# Mutating a minibinder against a DUF3211 protein

The target was a DUF3211 domain-containing protein from the archaeal family Sulfolobaceae, and the sequence used may represent one domain of it. The site lay across several β-strands and their neighboring loops and helices, a surface of mixed aromatic, aliphatic and charged side chains.

Target sequence: MLYDLRKIDHKFVELLLEEYFSDNNNVVNDFYIVKIAEDNERKIYRFKVWLFRPTDIRVDGFTGYIYFYRNKVVIKLPIVKEIKLENEFLERIINLFEQIYLRLGRQEIL

Starting design, an 80-residue minibinder: SPRLKYLEEKEENLIIAQAIVWKLIVEAHNDWREAEVAGDKKKAAEAKARKEAFEIVFEMLFNEFKKTMALITAEKKRLQ

Structure prediction before any mutation:
Amino acid sequence: MLYDLRKIDHKFVELLLEEYFSDNNNVVNDFYIVKIAEDNERKIYRFKVWLFRPTDIRVDGFTGYIYFYRNKVVIKLPIVKEIKLENEFLERIINLFEQIYLRLGRQEIL
Amino acid sequence: SPRLKYLEEKEENLIIAQAIVWKLIVEAHNDWREAEVAGDKKKAAEAKARKEAFEIVFEMLFNEFKKTMALITAEKKRLQ
Repeated sequence: MLYDLRKIDHKFVELLLEEYFSDNNNVVNDFYIVKIAEDNERKIYRFKVWLFRPTDIRVDGFTGYIYFYRNKVVIKLPIVKEIKLENEFLERIINLFEQIYLRLGRQEIL
Repeated sequence: SPRLKYLEEKEENLIIAQAIVWKLIVEAHNDWREAEVAGDKKKAAEAKARKEAFEIVFEMLFNEFKKTMALITAEKKRLQ
């Protein structure tokens, strides 16, 4: 079950994307995240992610859209597919976000 | 609604178009990095110019995507 949409912010999206992309043996180099839409049913961000491998002069880059609904999170990547993120992954991100950003002062993050 | 279907198809096509342009941006960015390491100023300038041109196209497509999302929201409200 997803978090209250009102609590989805840039830091939560950064954490989610870092954890999602880092599992491929890449070091996330930079994020560019823009909120593009919000209503009662969904919140949508555009993202650009640059991935760095220390031994490679060339870098990878991805862009896409992440859609937060009340009951699911969907990543739309260019050309290829719609990815519905698994609940177990989302629970891990929520717990990590709470550890890092909410344990010291919830009001500072909203 | 034929209008909503048209707008949703446009949304998907804009995502695809942005992906194609983004691949060109990444390619130009990497060409620029390689030319900088090699000290090849001519290749670096050419690659940077390509990257900048593609970035302009990418932002135009993004602006169309934002407009399309707003129209979809408006059309859903109209159909209620």

In the starting design, the binder's first helix ran from target Y67 and K76, past Y65, P78 and W50, to the target loop carrying I57 and R58. Its second helix lay against target I36, R46 and K48. Every structure and every change in binding described here was computed from predicted interfaces, and none was measured. Mutations always refer to the binder, and each step was made on the best design so far.

## 1. T73→K

The first mutation modeled was T73→K, and it appeared to leave binding unaffected. Binder T73, late in the second helix, only grazed target D39. Lysine formed a salt bridge with that aspartate, and binder K76 no longer sat near the like charge of target R42. Such a peripheral ion pair may gain little over contact with water. The starting design was retained.

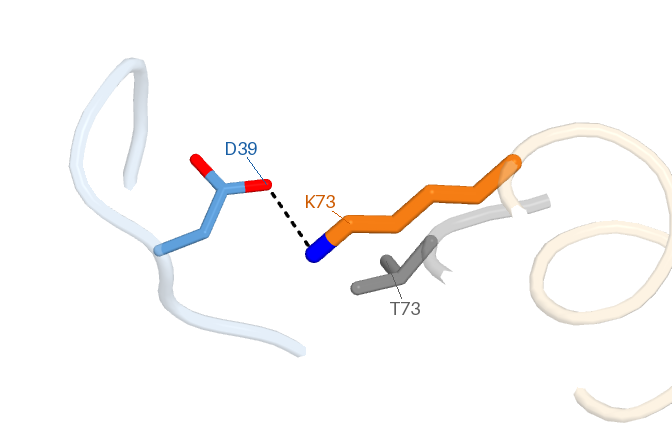
T73→K beside target D39, with the old side chain in gray, the new one in orange and the target's residues in blue. Each close-up shows one of several predicted models, with close polar atoms joined by dashes; a bond that most other predictions lack is treated as absent in the text.

## 2. E12→D/F62→Q

The predicted interface of E12→D/F62→Q was likely worse than that of the best design so far. Binder E12 had formed a salt bridge with target K76, while binder F62 had rested on target I36, R46 and Y65. Aspartate shortens the acid's reach, and glutamine replaces a hydrophobic ring with an amide. Either could have hurt, but the variant could not be placed reliably, and it was dropped.

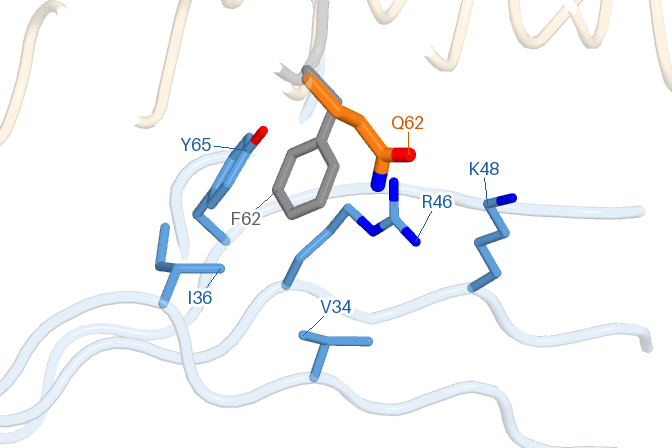
F62→Q near target I36, R46 and Y65, with the variant laid onto the earlier design's pose.

## 3. N30→F/F65→I

The computed affinity of N30→F/F65→I seemed lower than that of the best design so far. Binder N30 had lain against target R58 and hydrogen-bonded to the backbone of target V59, a bond that a phenylalanine side chain cannot make. On the second helix, binder F65 had covered target I36 and Y65. With no dependable pose, the effects could not be separated, and neither mutation was kept.

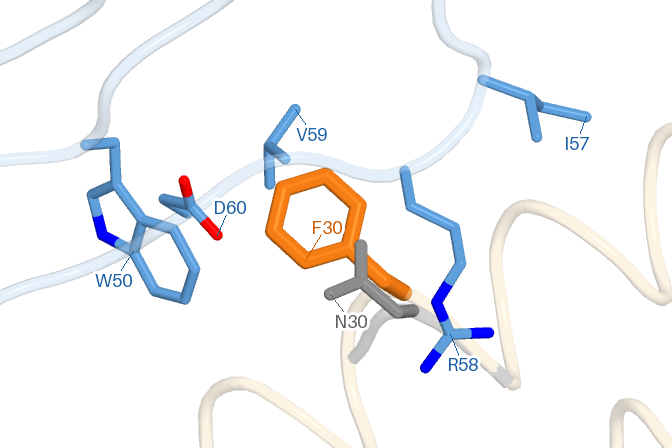
N30→F near target R58, V59 and D60, superimposed on the earlier design's pose.

## 4. I15→M/V26→F

I15→M/V26→F probably impaired binding, according to the prediction. In the first helix, binder I15 had touched target Y65 and P78, and binder V26 had fitted against target W50 and G61. A phenyl ring may have been too bulky so near the target backbone, or flexible methionine may have packed less well. The variant's placement was uncertain, and it was set aside.

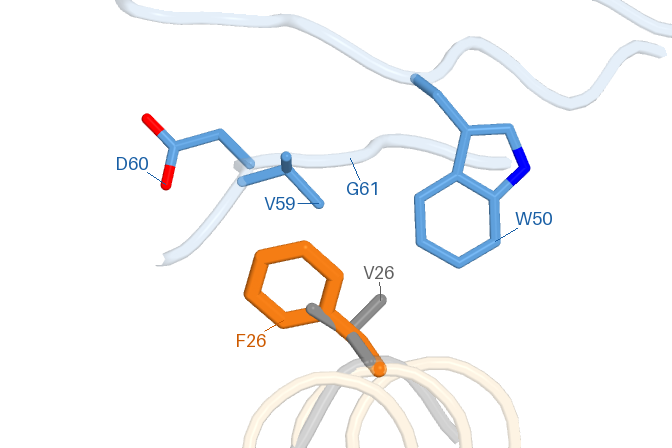
V26→F beside target W50, V59, D60 and G61.

## 5. W22→F/E34→Q

The predicted consequence of W22→F/E34→Q was weakened binding. Binder W22, midway along the first helix, had sat among target K48, W50, G61, F62 and T63, donating a hydrogen bond to the G61 backbone. Binder E34 had contacted target I57 and formed a salt bridge with target R58. The mutations removed both the donor and the charge, but no reliable structure showed which mattered. The starting design stayed.

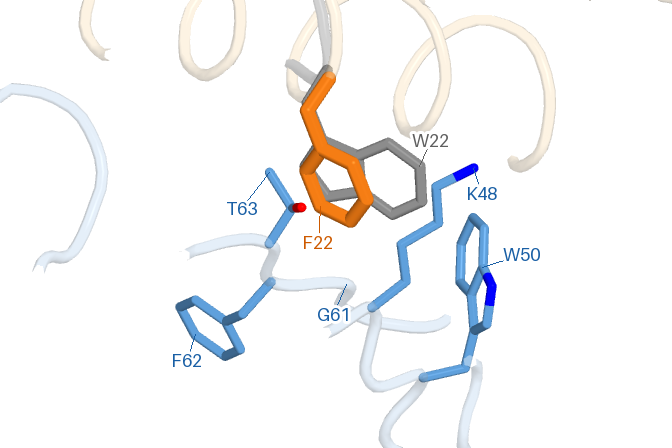
W22→F among target K48, W50, G61, F62 and T63, overlaid on the earlier design's pose.

## 6. E59→K

E59→K was a probable impairment to modeled binding. Binder E59, on the second helix, had formed salt bridges with target R46 and K48. Lysine would face these basic residues with another positive charge, so repulsion was a plausible cause, although the complex could not be modeled with confidence. Glutamate was retained.

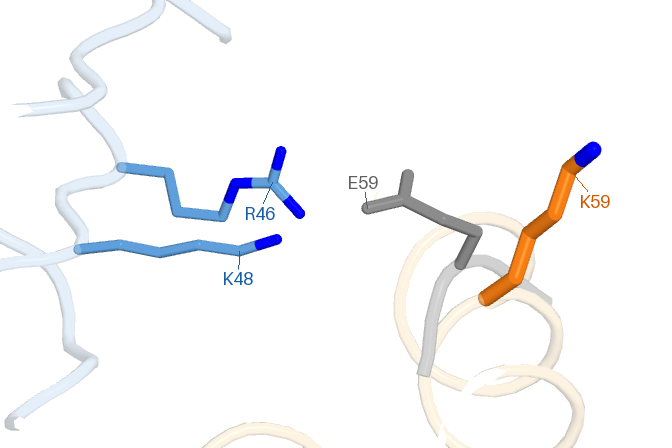
E59→K beside target R46 and K48.

## 7. N30→I/E59→W

This step modeled N30→I/E59→W, which appeared to impair binding. Isoleucine could not reproduce the hydrogen bond from binder N30 to the target V59 backbone, and tryptophan lacked the charge that had paired binder E59 with target R46 and K48. Hydrophobic bulk was presumably a poor substitute at one or both positions. No trustworthy pose emerged, and the pair was discarded.

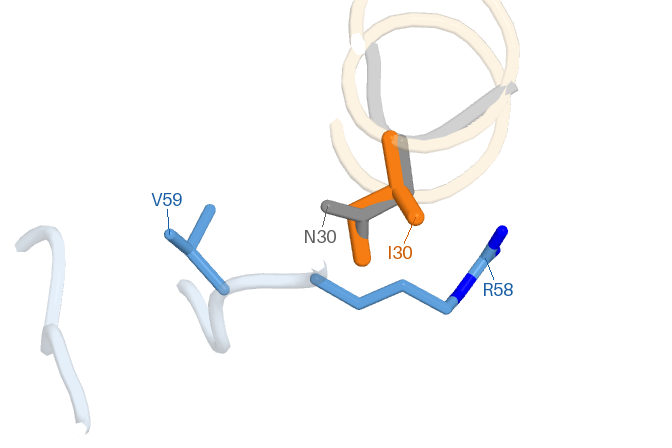
N30→I beside target R58 and V59, with the variant placed on the earlier design's pose.

## 8. E34→R/F62→I

For E34→R/F62→I, the computed interface was likely worse than that of the best design so far. Arginine reversed the charge with which binder E34 had engaged target R58. Isoleucine removed the broad ring that binder F62 had laid across target I36, R46 and Y65. Repulsion and poorer packing were both possible, but the binding geometry remained unresolved. Neither mutation was carried forward.

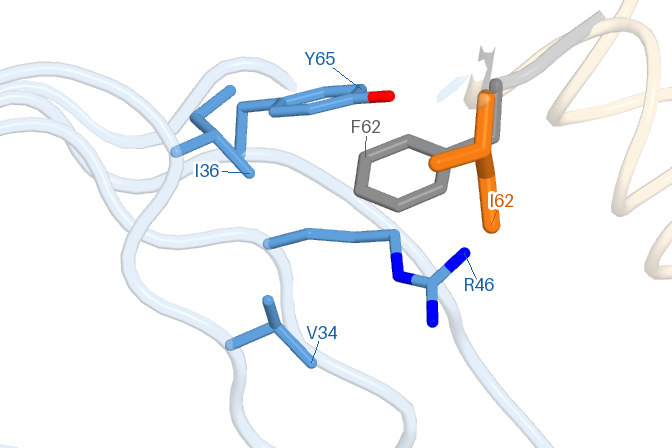
F62→I near target V34, I36, R46 and Y65, superimposed on the earlier design's pose.

## 9. I16→V/N30→W

The I16→V/N30→W variant seemingly had lower predicted affinity than the best design so far. Binder I16 had made no consistent target contact, whereas binder N30 had engaged the target loop at R58 and V59. This variant also lacked a reliable pose and was dropped. Every hydrophobic replacement of N30 had fared poorly, suggesting that its small amide suited the loop, though each came with another mutation.

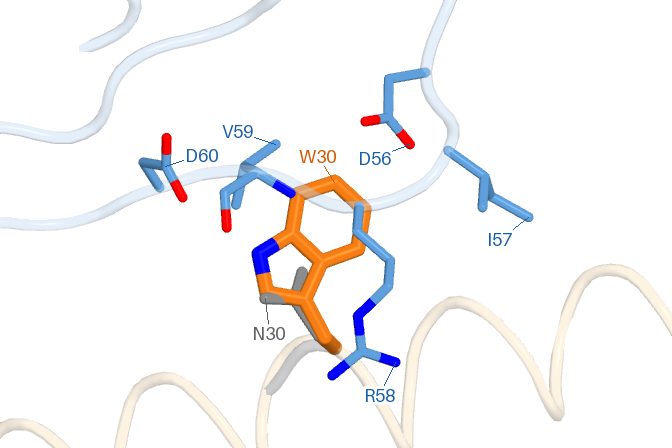
N30→W beside target D56 through D60, overlaid on the earlier design's pose.

## 10. I15→F/W22→F

In the model, I15→F/W22→F probably improved binding. Binder F15 kept the contacts with target Y65 and P78 and extended to target K76 and L77. Binder F22 occupied the same patch as tryptophan, without the hydrogen bond to target G61. Binder K23 now bonded to that backbone and paired with target D60, while binder I25 met target W50.

Packing was lost between binder Q18 and target Y65 and between binder F65 and target I36, and binder K76 was no longer close to target R42. The contrast with step 5 suggested that the mutation accompanying W22→F mattered. This variant became the best design so far.

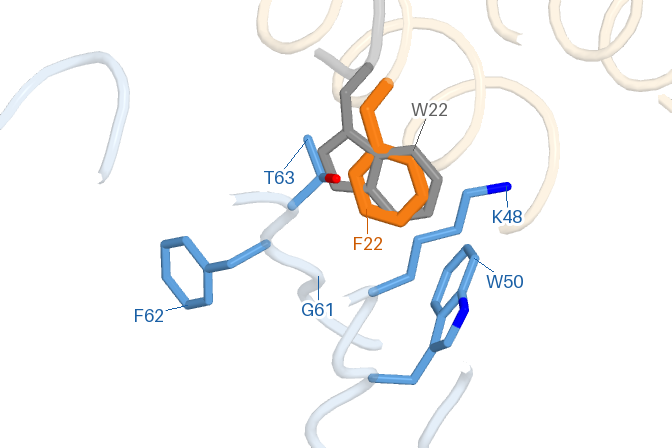
W22→F among target K48, W50, G61, F62 and T63.

## 11. F58→D

F58→D was a probable improvement in predicted binding, and a large one. Binder F58, on the second helix, had pressed its ring against target R46, K48 and T63. Aspartate instead formed salt bridges with R46 and K48, which binder E59 gave up. Binder Q18 also gained a hydrogen bond to target R46 and resumed packing against target Y65.

The basic patch apparently preferred a compact acid here to an aromatic ring, which may have shielded the charges from water without compensating them. D58 was carried forward with F15 and F22.

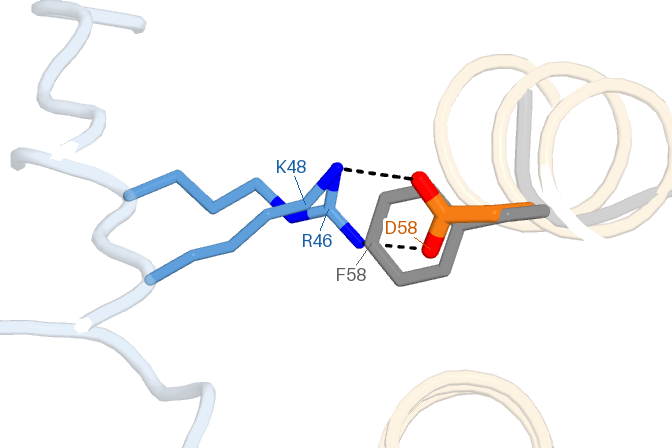
F58→D beside target R46 and K48, with the old binder laid onto the new pose.

## 12. F22→W

The computed consequence of F22→W was weakened binding. Tryptophan touched the same target residues as phenylalanine and restored the hydrogen bond to the target G61 backbone, so the contacts alone did not explain the decline. The larger ring may have fitted less comfortably. This reversion isolated a preference for phenylalanine in the current design, and binder F22 stayed.

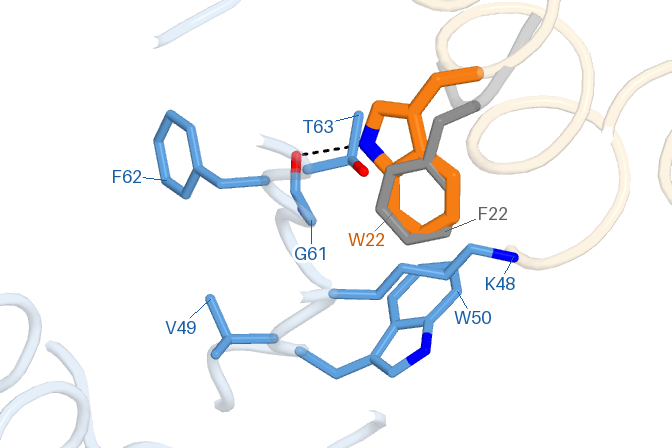
F22→W among target K48, W50, G61, F62 and T63.

## 13. F54→Y/V57→I

When F54→Y/V57→I was modeled, it appeared to impair binding. Both positions lay on the binder's second helix facing a target helix, with binder F54 against target F97 and binder V57 against target L96 and F97. Neither replacement held a stable contact. This hydrophobic face may have had little room for an added hydroxyl or methyl group, though which was responsible remained open. Both mutations were dropped.

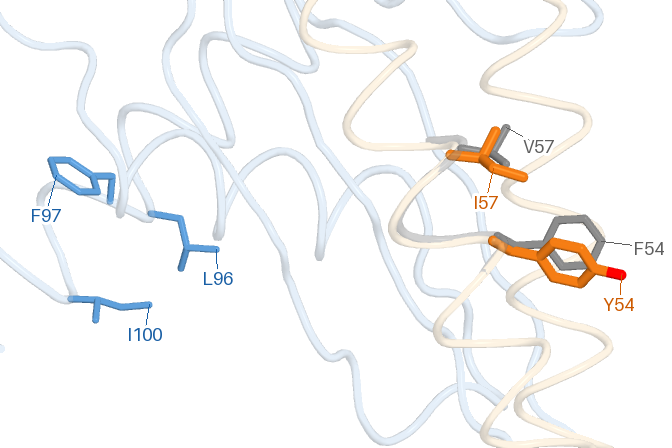
F54→Y/V57→I beside target L96, F97 and I100.

## 14. F22→L/F62→Y

The predicted interface of F22→L/F62→Y was likely far worse than that of the best design so far. Leucine removed the flat ring that binder F22 had set against target W50 and its neighbors. Tyrosine added a hydroxyl where binder F62 had met target V34, I36 and R46. Lost aromatic packing or a buried polar group could have contributed, but there was no credible pose to inspect. Both phenylalanines were retained.

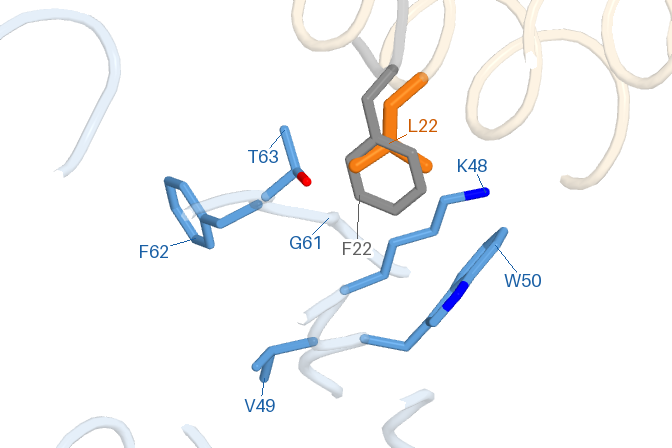
F22→L among target K48, W50, G61, F62 and T63.

## 15. F54→Y/D58→E

Compared with the best design so far, F54→Y/D58→E seemed to have much lower computed affinity. Binder Y54 again failed to hold the contact with target F97. Binder E58 preserved the salt bridges with target R46 and K48, but binder Q18 lost its hydrogen bond to R46 and its packing against target Y65. The longer acid may have disturbed that arrangement, although its effect could not be separated from the tyrosine's. The variant was not kept.

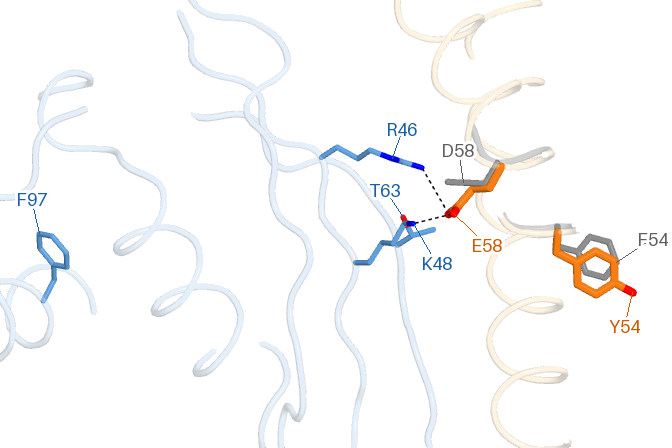
F54→Y/D58→E with target R46, K48, T63 and F97.

## 16. F15→R/A53→I

F15→R/A53→I probably impaired modeled binding. Binder R15 still lay against target Y65 and K76, but it lost target L77 and P78 and brought a positive charge close to that lysine. On the second helix, binder I53 lost the contact that alanine had made with target F97.

Among other shifts, the salt bridge from binder E12 to target K76 disappeared, while binder E11 gained a hydrogen bond to target Y67. Repulsion at position 15 or crowding at 53 could have outweighed the gains, and the pair was discarded.

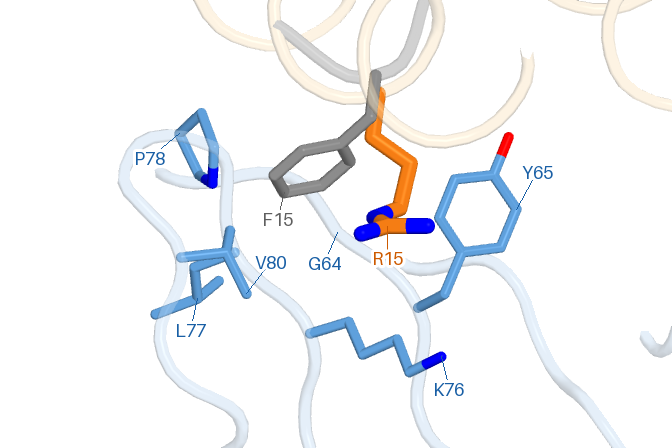
F15→R beside target Y65, K76, L77 and P78.

## 17. F22→A/E27→R

The predicted consequence of F22→A/E27→R was greatly weakened binding. Where binder F22 had spanned target K48, W50 and G61 through T63, alanine only brushed T63. Binder E27 had made a marginal contact with target R58 that arginine did not maintain, and binder E34 stopped packing against R58. The missing ring seemed the likelier cause, though added positive charge near that loop may have contributed. Neither mutation was kept.

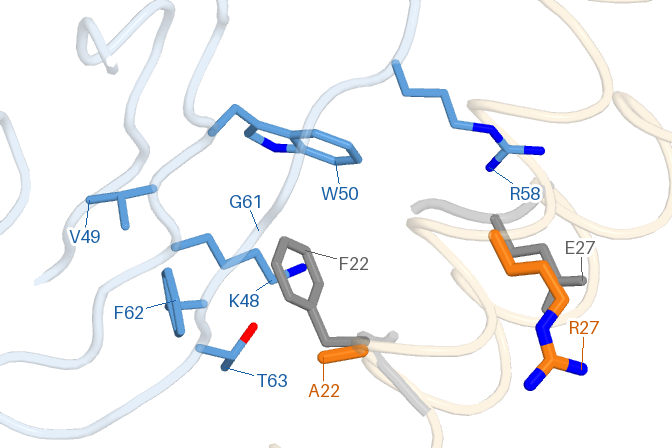
F22→A/E27→R with target K48, W50, R58, G61 and T63.

## 18. F15→I/K23→Q

F15→I/K23→Q came out of the prediction as a probable improvement. Binder I15 touched target Y65, K76 and P78, giving up L77. Binder Q23 lost lysine's salt bridge with target D60, but kept the hydrogen bond to the target G61 backbone and settled against target V80.

Nearby, binder E11 bonded to target Y67, binder N13 met target F89, and binder I16 met target P78. The first helix may have seated more snugly, though neither mutation could be credited alone. This variant became the best design so far.

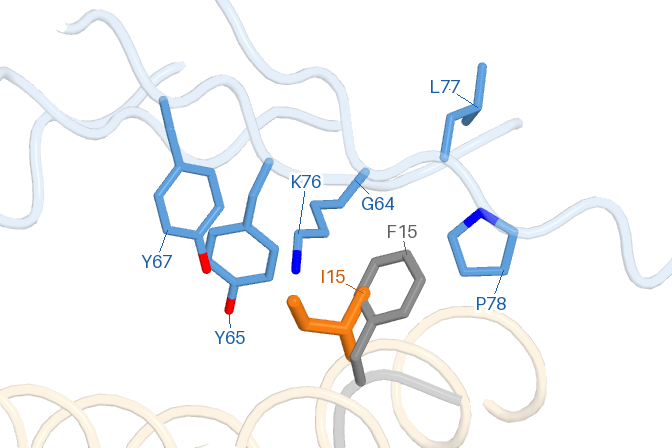
F15→I beside target Y65, Y67, K76, L77 and P78.

## 19. I15→E

Modeling I15→E suggested that it severely impaired binding. Glutamate stayed against target Y65 and P78 and formed a salt bridge with target K76. However, the contacts just gained by binder E11, N13 and I16 disappeared, while binder A19 picked up target I79 and binder F62 picked up target V34. The ion pair probably could not repay the cost of pulling a carboxylate out of water into a largely hydrophobic spot. Isoleucine was retained.

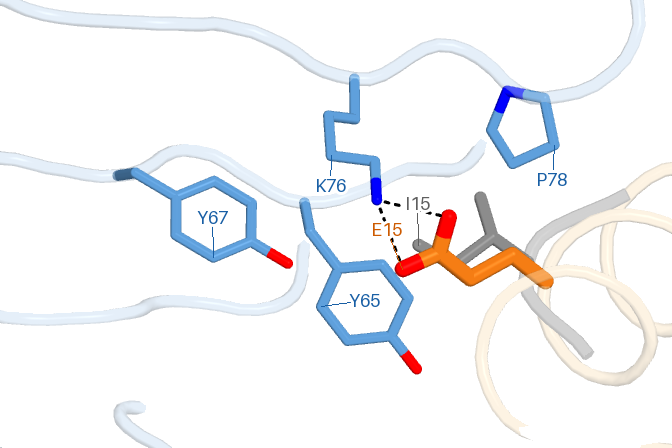
I15→E beside target Y65, Y67, K76 and P78.

## The resulting design

The best design overall came from step 18 and was predicted to bind far better than the start. It carried W22→F/K23→Q/F58→D, with position 15 back at its original isoleucine, and its interface was modeled with confidence.

Final sequence: SPRLKYLEEKEENLIIAQAIVFQLIVEAHNDWREAEVAGDKKKAAEAKARKEAFEIVDEMLFNEFKKTMALITAEKKRLQ

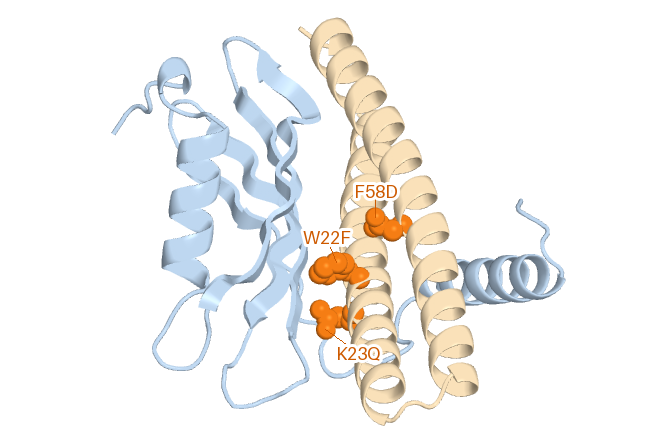
The whole final complex, with the target in pale blue, the binder in pale orange and the side chains that differ from the start as orange spheres.

## What this target wants from a binder

The predictions gave their clearest preferences at binder positions 58, 22 and 15. They favored aspartate at 58, facing target R46 and K48, and phenylalanine at 22, against target W50 and G61 through T63. At 15 they favored a hydrophobic side chain over target Y65 and P78, with isoleucine and phenylalanine each appearing in improved designs.

Support for the other positions came from paired mutations and was less certain. On the first helix, the predictions favored glutamine at 23 and asparagine at 30 for bonding to the target backbone, with glutamates at 12 and 34 facing target K76 and R58. On the second helix, they favored binder A53, F54 and V57 against target F97, binder F62 against target I36 and R46, and binder F65 against target Y65.

The predictions disfavored positive charge facing the target's basic residues, charge of either sign at binder position 15, and an enlarged or missing ring at 22. Variants with extra bulk against target F97 also fared poorly. An added salt bridge or hydrogen bond was not enough to improve predicted binding, and the favored side chains appeared to be those whose size and polarity also matched their surroundings.